# Substitutions in a nanobody designed against pyridoxamine 5'-phosphate oxidase

The target is a protein annotated as pyridoxamine 5'-phosphate oxidase, from an unclassified member of the Alcaligenaceae; the sequence may represent a single domain. The binder is a 124-residue nanobody (VHH).

Target sequence: MTPTELETSFKQLMAQQRTGSLATITNQGLPYVSMAPFAIDRESAQFIIHISELAAHTRYLMQRPQASFMVCASEVPGEPVRGLPRVSYQVEATDLARGTPAWEAAEKHYLERFPNSAPILTELKDFHLFALKIVRARQVAGFGAAKTLALPDIQRWLQEPFAP

Starting binder: QVQLVESGGGLVQAGDSLRLACAASGITFSDYDMGWFRQAPGKEREYIARINSDGDYTYYADSVKGRYTISRDNAKNTAYLQMNSLKPEDTANYYCAAISFDFGPSGRSLYAYWGQGTQVTVSS

Predicted complex (target, then binder):
Amino acid sequence: MTPTELETSFKQLMAQQRTGSLATITNQGLPYVSMAPFAIDRESAQFIIHISELAAHTRYLMQRPQASFMVCASEVPGEPVRGLPRVSYQVEATDLARGTPAWEAAEKHYLERFPNSAPILTELKDFHLFALKIVRARQVAGFGAAKTLALPDIQRWLQEPFAP
Amino acid sequence: QVQLVESGGGLVQAGDSLRLACAASGITFSDYDMGWFRQAPGKEREYIARINSDGDYTYYADSVKGRYTISRDNAKNTAYLQMNSLKPEDTANYYCAAISFDFGPSGRSLYAYWGQGTQVTVSS
């Protein structure tokens, strides 16, 4: 794949998918994987997740901010799966404090993608907004099309519109 | 027909205990988290407690933490709120809700169902 084809594949994936696989570290230092819906803060090029203390991954992130986040294309039944477009991110999580400018910015970006979440954000105080800062990313755009992305490219691609 | 029916409210003295129940019918109860909310006249609704669908984890608002205990019995389709050391400030109409977090484009609401409420009045 050309560099332009990789950029197009990245932008299509990130526009179409609203969930990712979140890998966190348990109290015993072991891997744990779960799912989280996510929004993109395009200004900071960070992911925003909104998760409850009643879910184990929230408590793990509160203790250890190092995590991984993978966004993967949906599989189509009966179609090959080895080349599913995906990006694996190494991230560092920040638990955003309510009533701060950082919280308000994250809330805005999250509600742009998930407007029905407004009652959760305002009413359910056990939910946390985390900003996920990207440390490293590896793109697979198809079979044999894998690349470690430079942070300036990731930042630019996330900050630009995801045109069809 | 889905119903959530609260019971166990009443008039009590400061320092007393009450146990509220929320009986559910017409739903698969074990698919829902259960929440308790309260509203005093002229005030906004307050989220006070939640228990996950399995009963493994609970949340309490700071205003009630240490005094209230939420529980559920999935075999009886019932959620409970044990309220101890009641204060006049706890006077409110208490509501249960069945809560679903599957509300993306597929169209579910966060509060899938509400009860009608049960009044708790705590006198000095």

Numbering is sequential along each chain, without an antibody scheme. The site centres on a largely helical stretch of the target from Arg113 to Phe127, together with Arg18, residues Ser52 to Leu54, and Arg59. It combines nonpolar side chains (Pro119, Ile120, Leu124, Phe127) with acidic ones (Glu123, Asp126).

Initially, the binder's CDR3 covers the nonpolar patch, its CDR2 lies near target Leu54 and Asp126, and framework residues Arg45 and Tyr47 reach target Glu123 and Asp126, respectively. All structures and outcomes described here are predictions from a structural model and remain experimentally unverified. Each mutant is built on, and compared with, the best design so far, called the reference.

## 1. P105W and L110P

In predicted binding, P105W with L110P has the advantage over the reference, here the starting design. In CDR3, Pro105 only grazes target Arg18, whereas the broad indole of Trp105 lies against it. Pro110 retains the contacts of Leu110 with target Pro119 and Ile120 but loses Leu124. Added surface and a stiffer loop may both help, although their effects cannot be separated. This mutant becomes the reference.

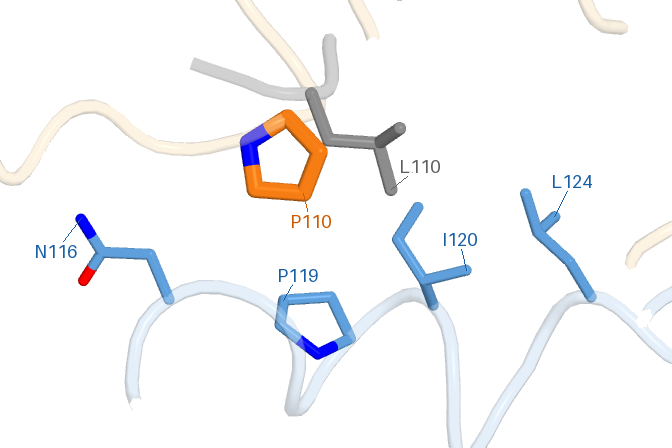
L110P beside target Asn116, Pro119, Ile120 and Leu124, with the old side chain in gray, the new one in orange and target residues in blue. These views use one predicted model apiece and draw its polar contacts as dashes; some don't hold up in repeat predictions, and the text doesn't count them.

## 2. G104S and Y111R

Judged against the reference, the G104S/Y111R mutant's modelled hold on the target is much looser. Binder Tyr111 rests against target Pro119 and hydrogen-bonds to Glu123; Arg111 makes no lasting contact, despite a charge that complements the glutamate. Ser104, like the glycine it replaces, is peripheral. Binder Ser109 gains a hydrogen bond to target Asn116, but Tyr47 loses target Glu123 and Pro110 loses target Pro119. Removal of the ring is the likelier cause, and neither substitution is kept.

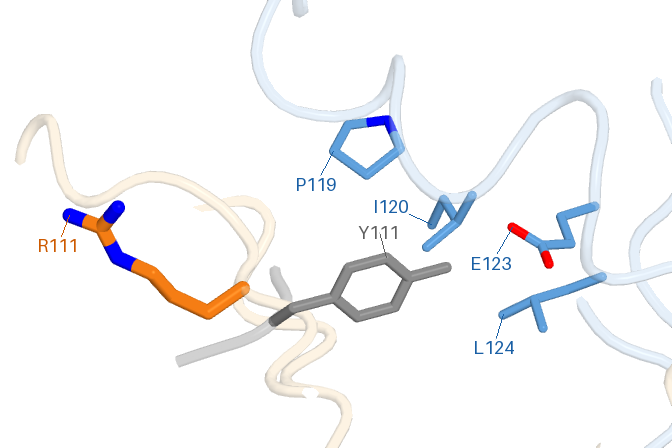
Y111R with target Pro119, Ile120, Glu123 and Leu124.

## 3. F101P and Y111F

With F101P and Y111F, predicted affinity worsens. Binder Phe101 covers target Ile120, Leu124 and Phe127, contacts that Pro101 does not sustain. Phe111 stays against the target helix but lacks the hydroxyl that bonds to Glu123. Elsewhere, binder Phe103 gains target Ser117 and Phe127, while Trp105 trades target Arg18 for Pro37. Either the lost nonpolar cover or the lost hydrogen bond could explain the decline, and the reference stands.

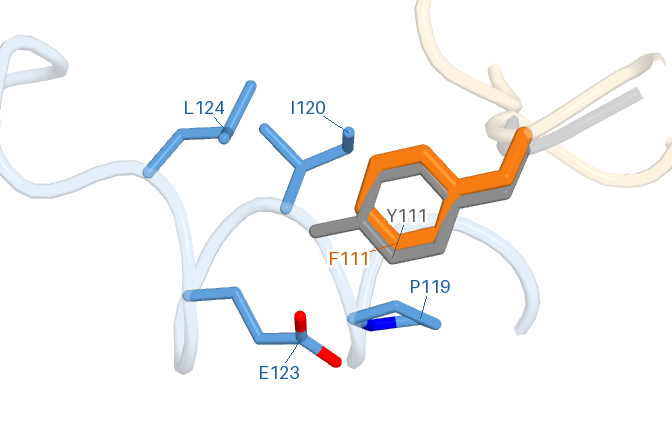
Y111F with target Pro119, Ile120, Glu123 and Leu124.

## 4. G104L

Evaluated computationally, G104L makes no appreciable difference. Binder Gly104 skims target Arg18, Phe114 and Asn116, whereas Leu104 settles against Pro37 and Phe114. Neighbouring Trp105 leaves target Arg18, so one contact may simply offset another. Gly104 is retained.

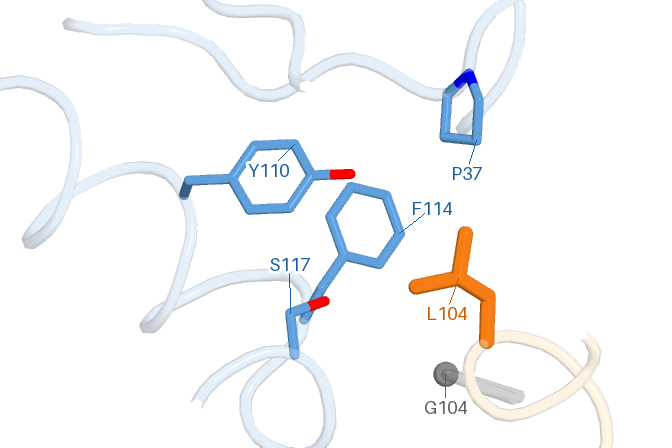
G104L with target Pro37, Tyr110, Phe114 and Ser117.

## 5. Y57N and R108L

The combination of Y57N and R108L is predicted to help binding. In CDR2, the smaller Asn57 touches target Leu54, as Tyr57 does in the reference. In CDR3, Arg108 forms a backbone hydrogen bond with target Asn116, which Leu108 only brushes, and Trp105 loses target Arg18. These contacts do not account for the gain, and neither substitution can be credited alone. Both enter the reference.

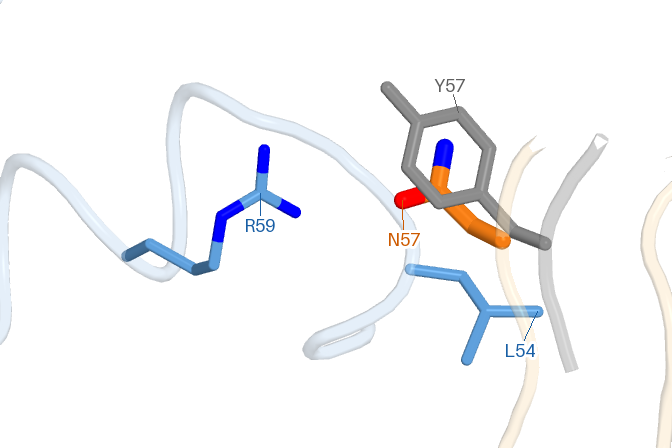
Y57N with target Leu54 and Arg59.

## 6. G107Y

The G107Y mutant is computed to perform on par with the reference. Binder Gly107 has only marginal contact with target Asn116, and Tyr107 forms a backbone hydrogen bond to it. The ring finds no partner of its own, suggesting room for bulk here but little benefit from it. The substitution is not carried forward.

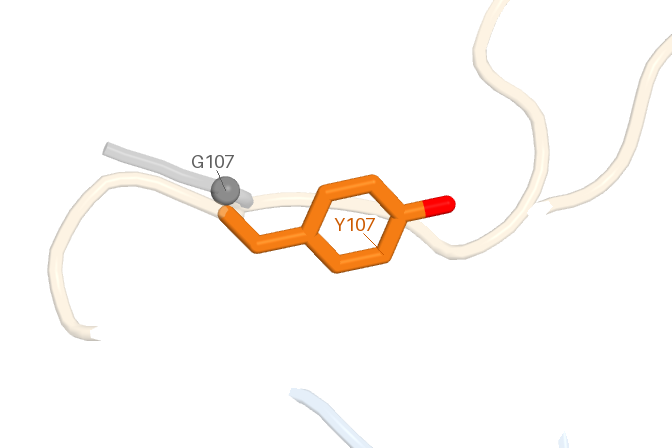
Close-up of G107Y, with no target residue near enough to be drawn.

## 7. R50N and F103L

Between the R50N/F103L mutant and the reference, predicted binding strongly favors the reference. Arg50 in CDR2 hydrogen-bonds to target Ser52, lies along Leu54 and forms a salt bridge with Asp126, while CDR3 Phe103 merely grazes target Ser117. The mutant cannot be placed reliably on the target, so its contacts are unknown. Asparagine lacks the reach and charge of arginine, making R50N the more plausible cause. Both substitutions are discarded.

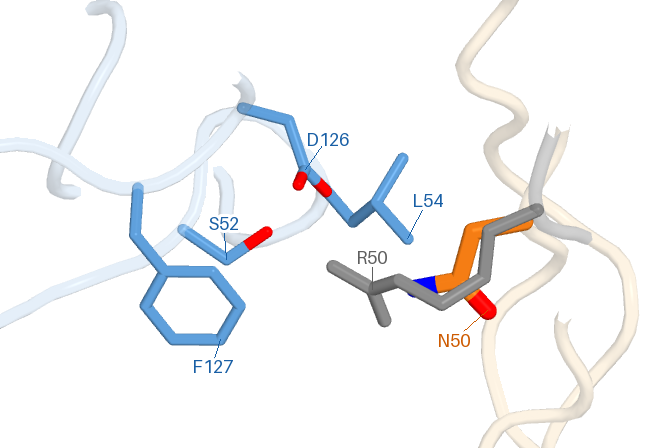
R50N with target Ser52, Leu54, Asp126 and Phe127.

## 8. N52S and L108F

With N52S and L108F, the modelled hold on the target is neither firmer nor looser. CDR2 position 52 remains at the fringe of target Leu54, and CDR3 position 108 at the fringe of target Asn116. Neither the smaller polar group nor the added ring creates a substantial contact, consistent with the flat result. The reference is unchanged.

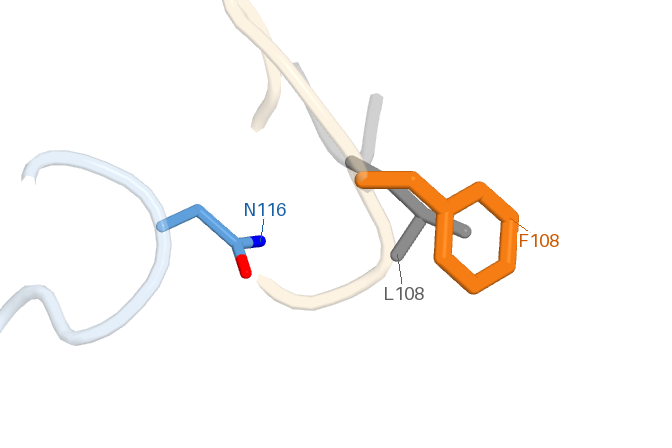
L108F with target Asn116.

## 9. R50M and F101Y

Predicted affinity falls sharply with R50M and F101Y, and no dependable binding geometry emerges. Methionine preserves much of the length of binder Arg50 but cannot form its salt bridge with target Asp126. Tyr101 adds a hydroxyl to the ring that covers target Ile120, Leu124 and Phe127, a nonpolar setting where a polar group may be costly. Either could contribute, and neither is kept.

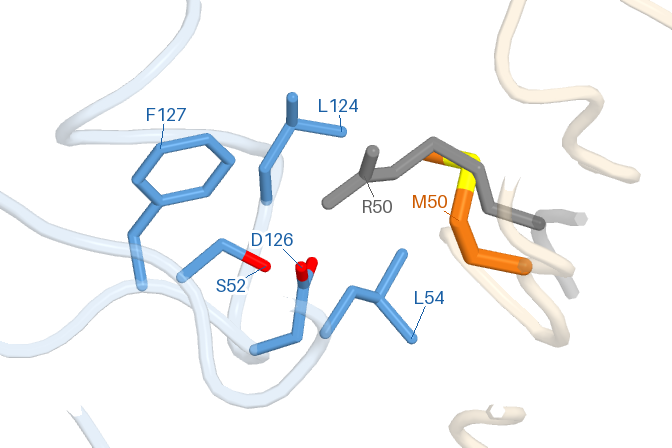
R50M with target Ser52, Leu54, Leu124, Asp126 and Phe127.

## 10. T58M

In the model, T58M looks like an even exchange. Threonine and methionine at this CDR2 position both make only glancing contact with target Leu54, so the longer, less polar side chain apparently finds nothing further to cover. Thr58 stays.

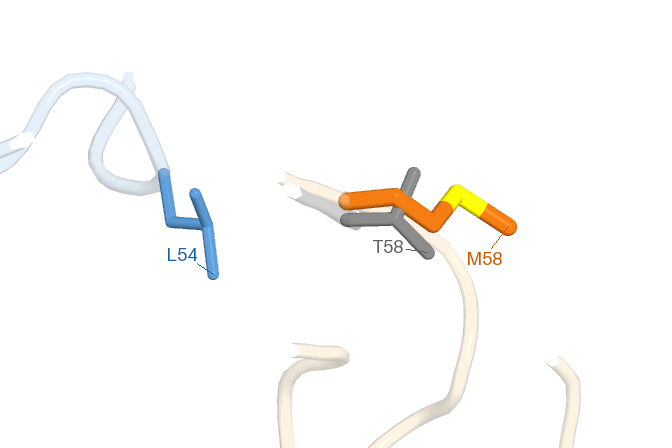
T58M with target Leu54.

## 11. Y111P

Y111P is predicted to hurt binding severely. Binder Tyr111 spans target Pro119, Glu123 and Leu124 and hydrogen-bonds to Glu123. Pro111 reaches only Pro119, which the adjacent binder Pro110 now loses. This single substitution shows that the position matters, probably through the ring's cover of the helix, although proline may also distort the loop. Tyr111 is retained.

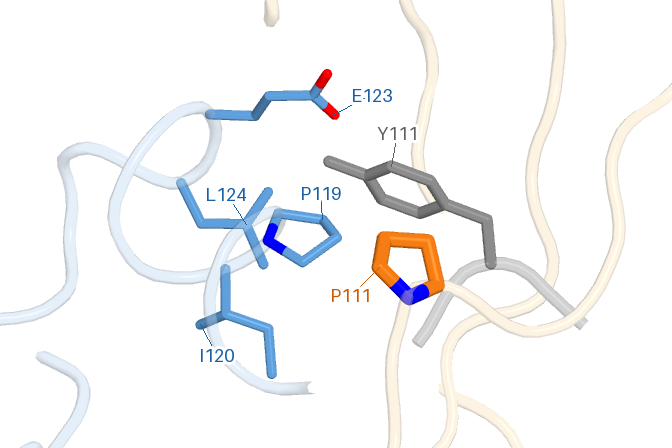
Y111P with target Pro119, Ile120, Glu123 and Leu124.

## 12. A112Y

The A112Y mutant is computed to outperform the reference. Ala112 in CDR3 has no persistent contact, whereas Tyr112 is long enough to hydrogen-bond to target Glu123. That glutamate in turn loses its salt bridge with binder Arg45 and its hydrogen bond with binder Tyr111, which also leaves target Pro119. Meanwhile, binder Trp105 regains target Arg18, with a backbone hydrogen bond, and Tyr59 meets target Glu53. The benefit may therefore reflect a broader resettling of the interface. This mutant becomes the reference.

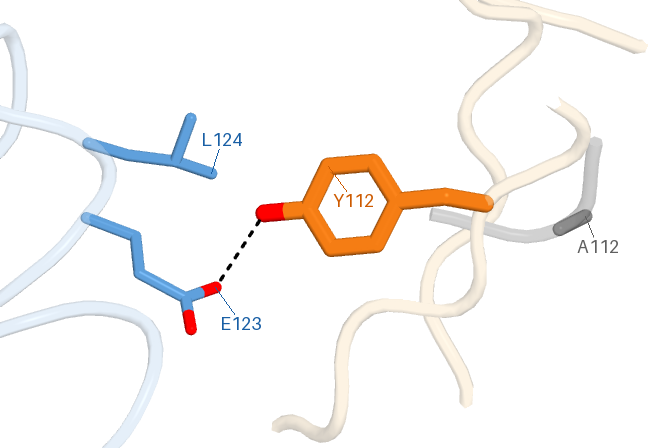
A112Y with target Glu123 and Leu124, the old binder superimposed on the new pose.

## 13. R50S and G107A

For R50S with G107A, the reference holds a large advantage in predicted binding, and the mutant's placement is uncertain. Serine is too short and uncharged to replace the links from binder Arg50 to target Ser52, Leu54 and Asp126. Binder Gly107 only skirts target Phe114, Asn116 and Ser117, and an earlier reference tolerates tyrosine there, so suspicion falls mainly on R50S. Neither substitution is adopted.

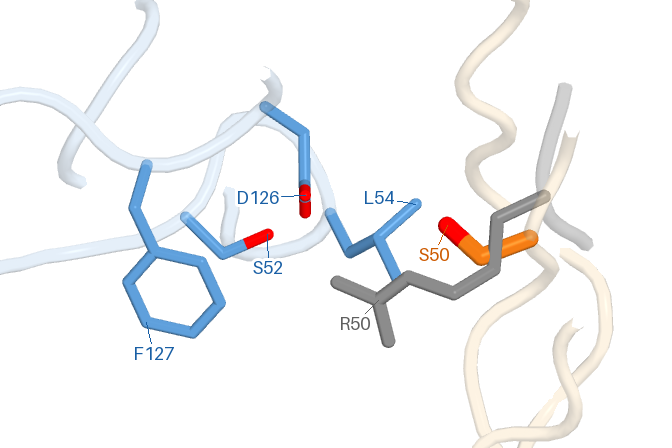
R50S with target Ser52, Leu54, Asp126 and Phe127.

## 14. D102A and S109T

The D102A/S109T mutant is expected to hold the target about as firmly as the reference. CDR3 position 102 makes no sustained contact with or without its charge, and Thr109, like Ser109, only brushes target Asn116. Binder Phe103 gains contact with target Pro37, without evident benefit. Both positions appear peripheral, and the reference stands.

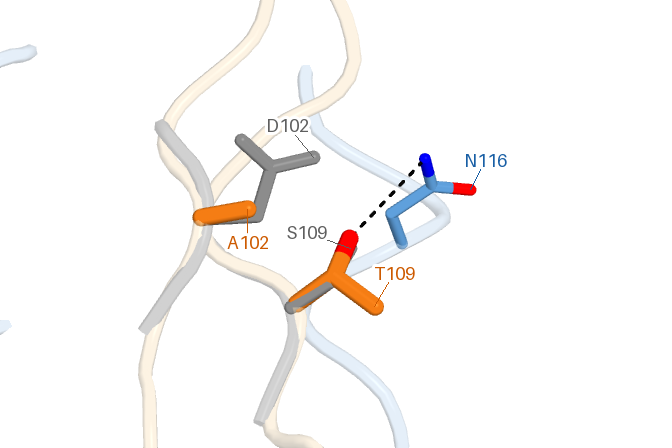
S109T and D102A with target Asn116.

## 15. S106T

Under S106T, predicted affinity is maintained. Ser106 in CDR3 sits against target Pro115 and Asn116 and shares a backbone-to-backbone hydrogen bond with Asn116. Thr106 preserves that bond and the Pro115 contact, and makes an additional hydrogen bond to Asn116 in place of the packing there. Either small hydroxyl-bearing residue seems adequate, and Ser106 is kept.

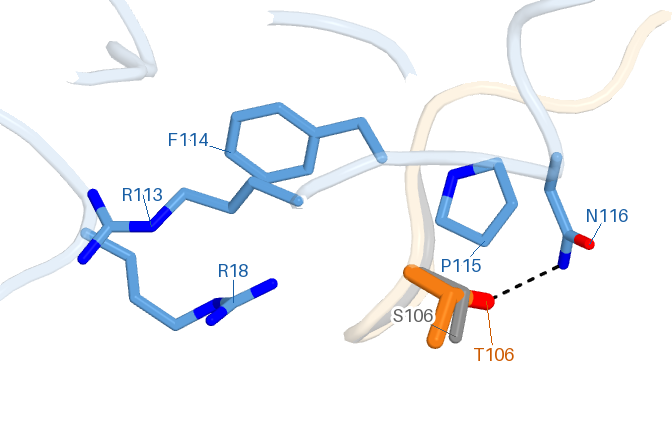
S106T with target Arg18, Arg113, Phe114, Pro115 and Asn116.

## 16. R50H and S106V

Assessed computationally, R50H with S106V is a major downgrade, yielding no trustworthy arrangement of the complex. Histidine is shorter than arginine and mostly neutral, a poor replacement opposite target Asp126. Valine resembles the tolerated threonine in shape but lacks a hydroxyl, which could matter beside target Asn116. The other mutants lacking Arg50 point to R50H as the main cause. Both substitutions are dropped.

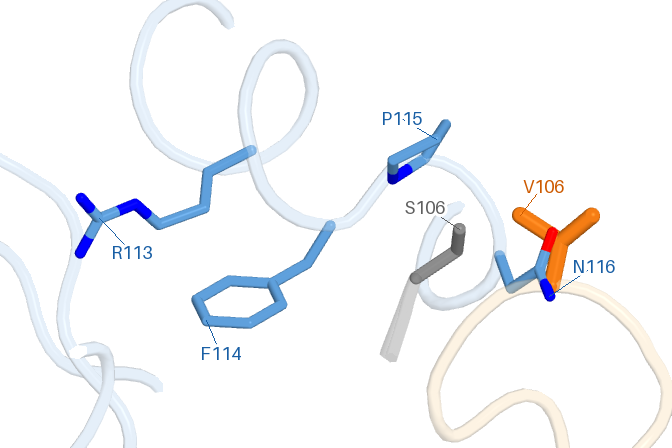
S106V with target Arg113, Phe114, Pro115 and Asn116, the mutant superimposed on the earlier design's pose.

## Final design and requirements of the site

The best design is mutant 12, carrying Y57N, P105W, R108L, L110P and A112Y. It is predicted to bind far better than the starting design, with a confidently modelled interface.

Final binder: QVQLVESGGGLVQAGDSLRLACAASGITFSDYDMGWFRQAPGKEREYIARINSDGDNTYYADSVKGRYTISRDNAKNTAYLQMNSLKPEDTANYYCAAISFDFGWSGLSPYYYWGQGTQVTVSS

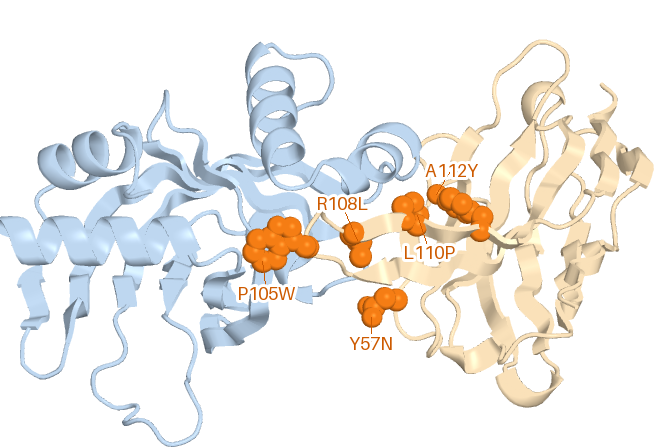
The final complex, with the target in pale blue, the binder in pale orange and side chains that differ from the start as orange spheres.

The predictions favor a long, positively charged side chain at binder position 50, linking target Ser52, Leu54 and Asp126. Every mutant lacking Arg50 fares far worse, although each carries a second substitution. Around it, binder Tyr47 hydrogen-bonds to target Asp126, Tyr59 contacts Glu53 and Asp126, and Asn57 hydrogen-bonds to target Arg59.

Over the nonpolar patch, the models favor hydrophobic CDR3 residues. Phe101 covers target Ile120, Leu124 and Phe127, and Pro110 meets Pro119 and Ile120. Leu108, peripheral when introduced, reaches target Ile120 and Phe127 in the final model and forms a backbone hydrogen bond with Ser117. Tyrosine is favored at both 111 and 112, with Tyr112 supplying the hydrogen bond to target Glu123. At the edge, Trp105 lies against target Arg18, and a small hydroxyl-bearing residue at 106 suits the backbone pairing with target Asn116.

The predictions offer little reward for the added bulk tried at binder positions 58, 104 and 107, or for the small changes at 52, 102 and 109. They argue most strongly against removing the charge and reach of Arg50 or the ring of Tyr111, and more tentatively against replacing Phe101.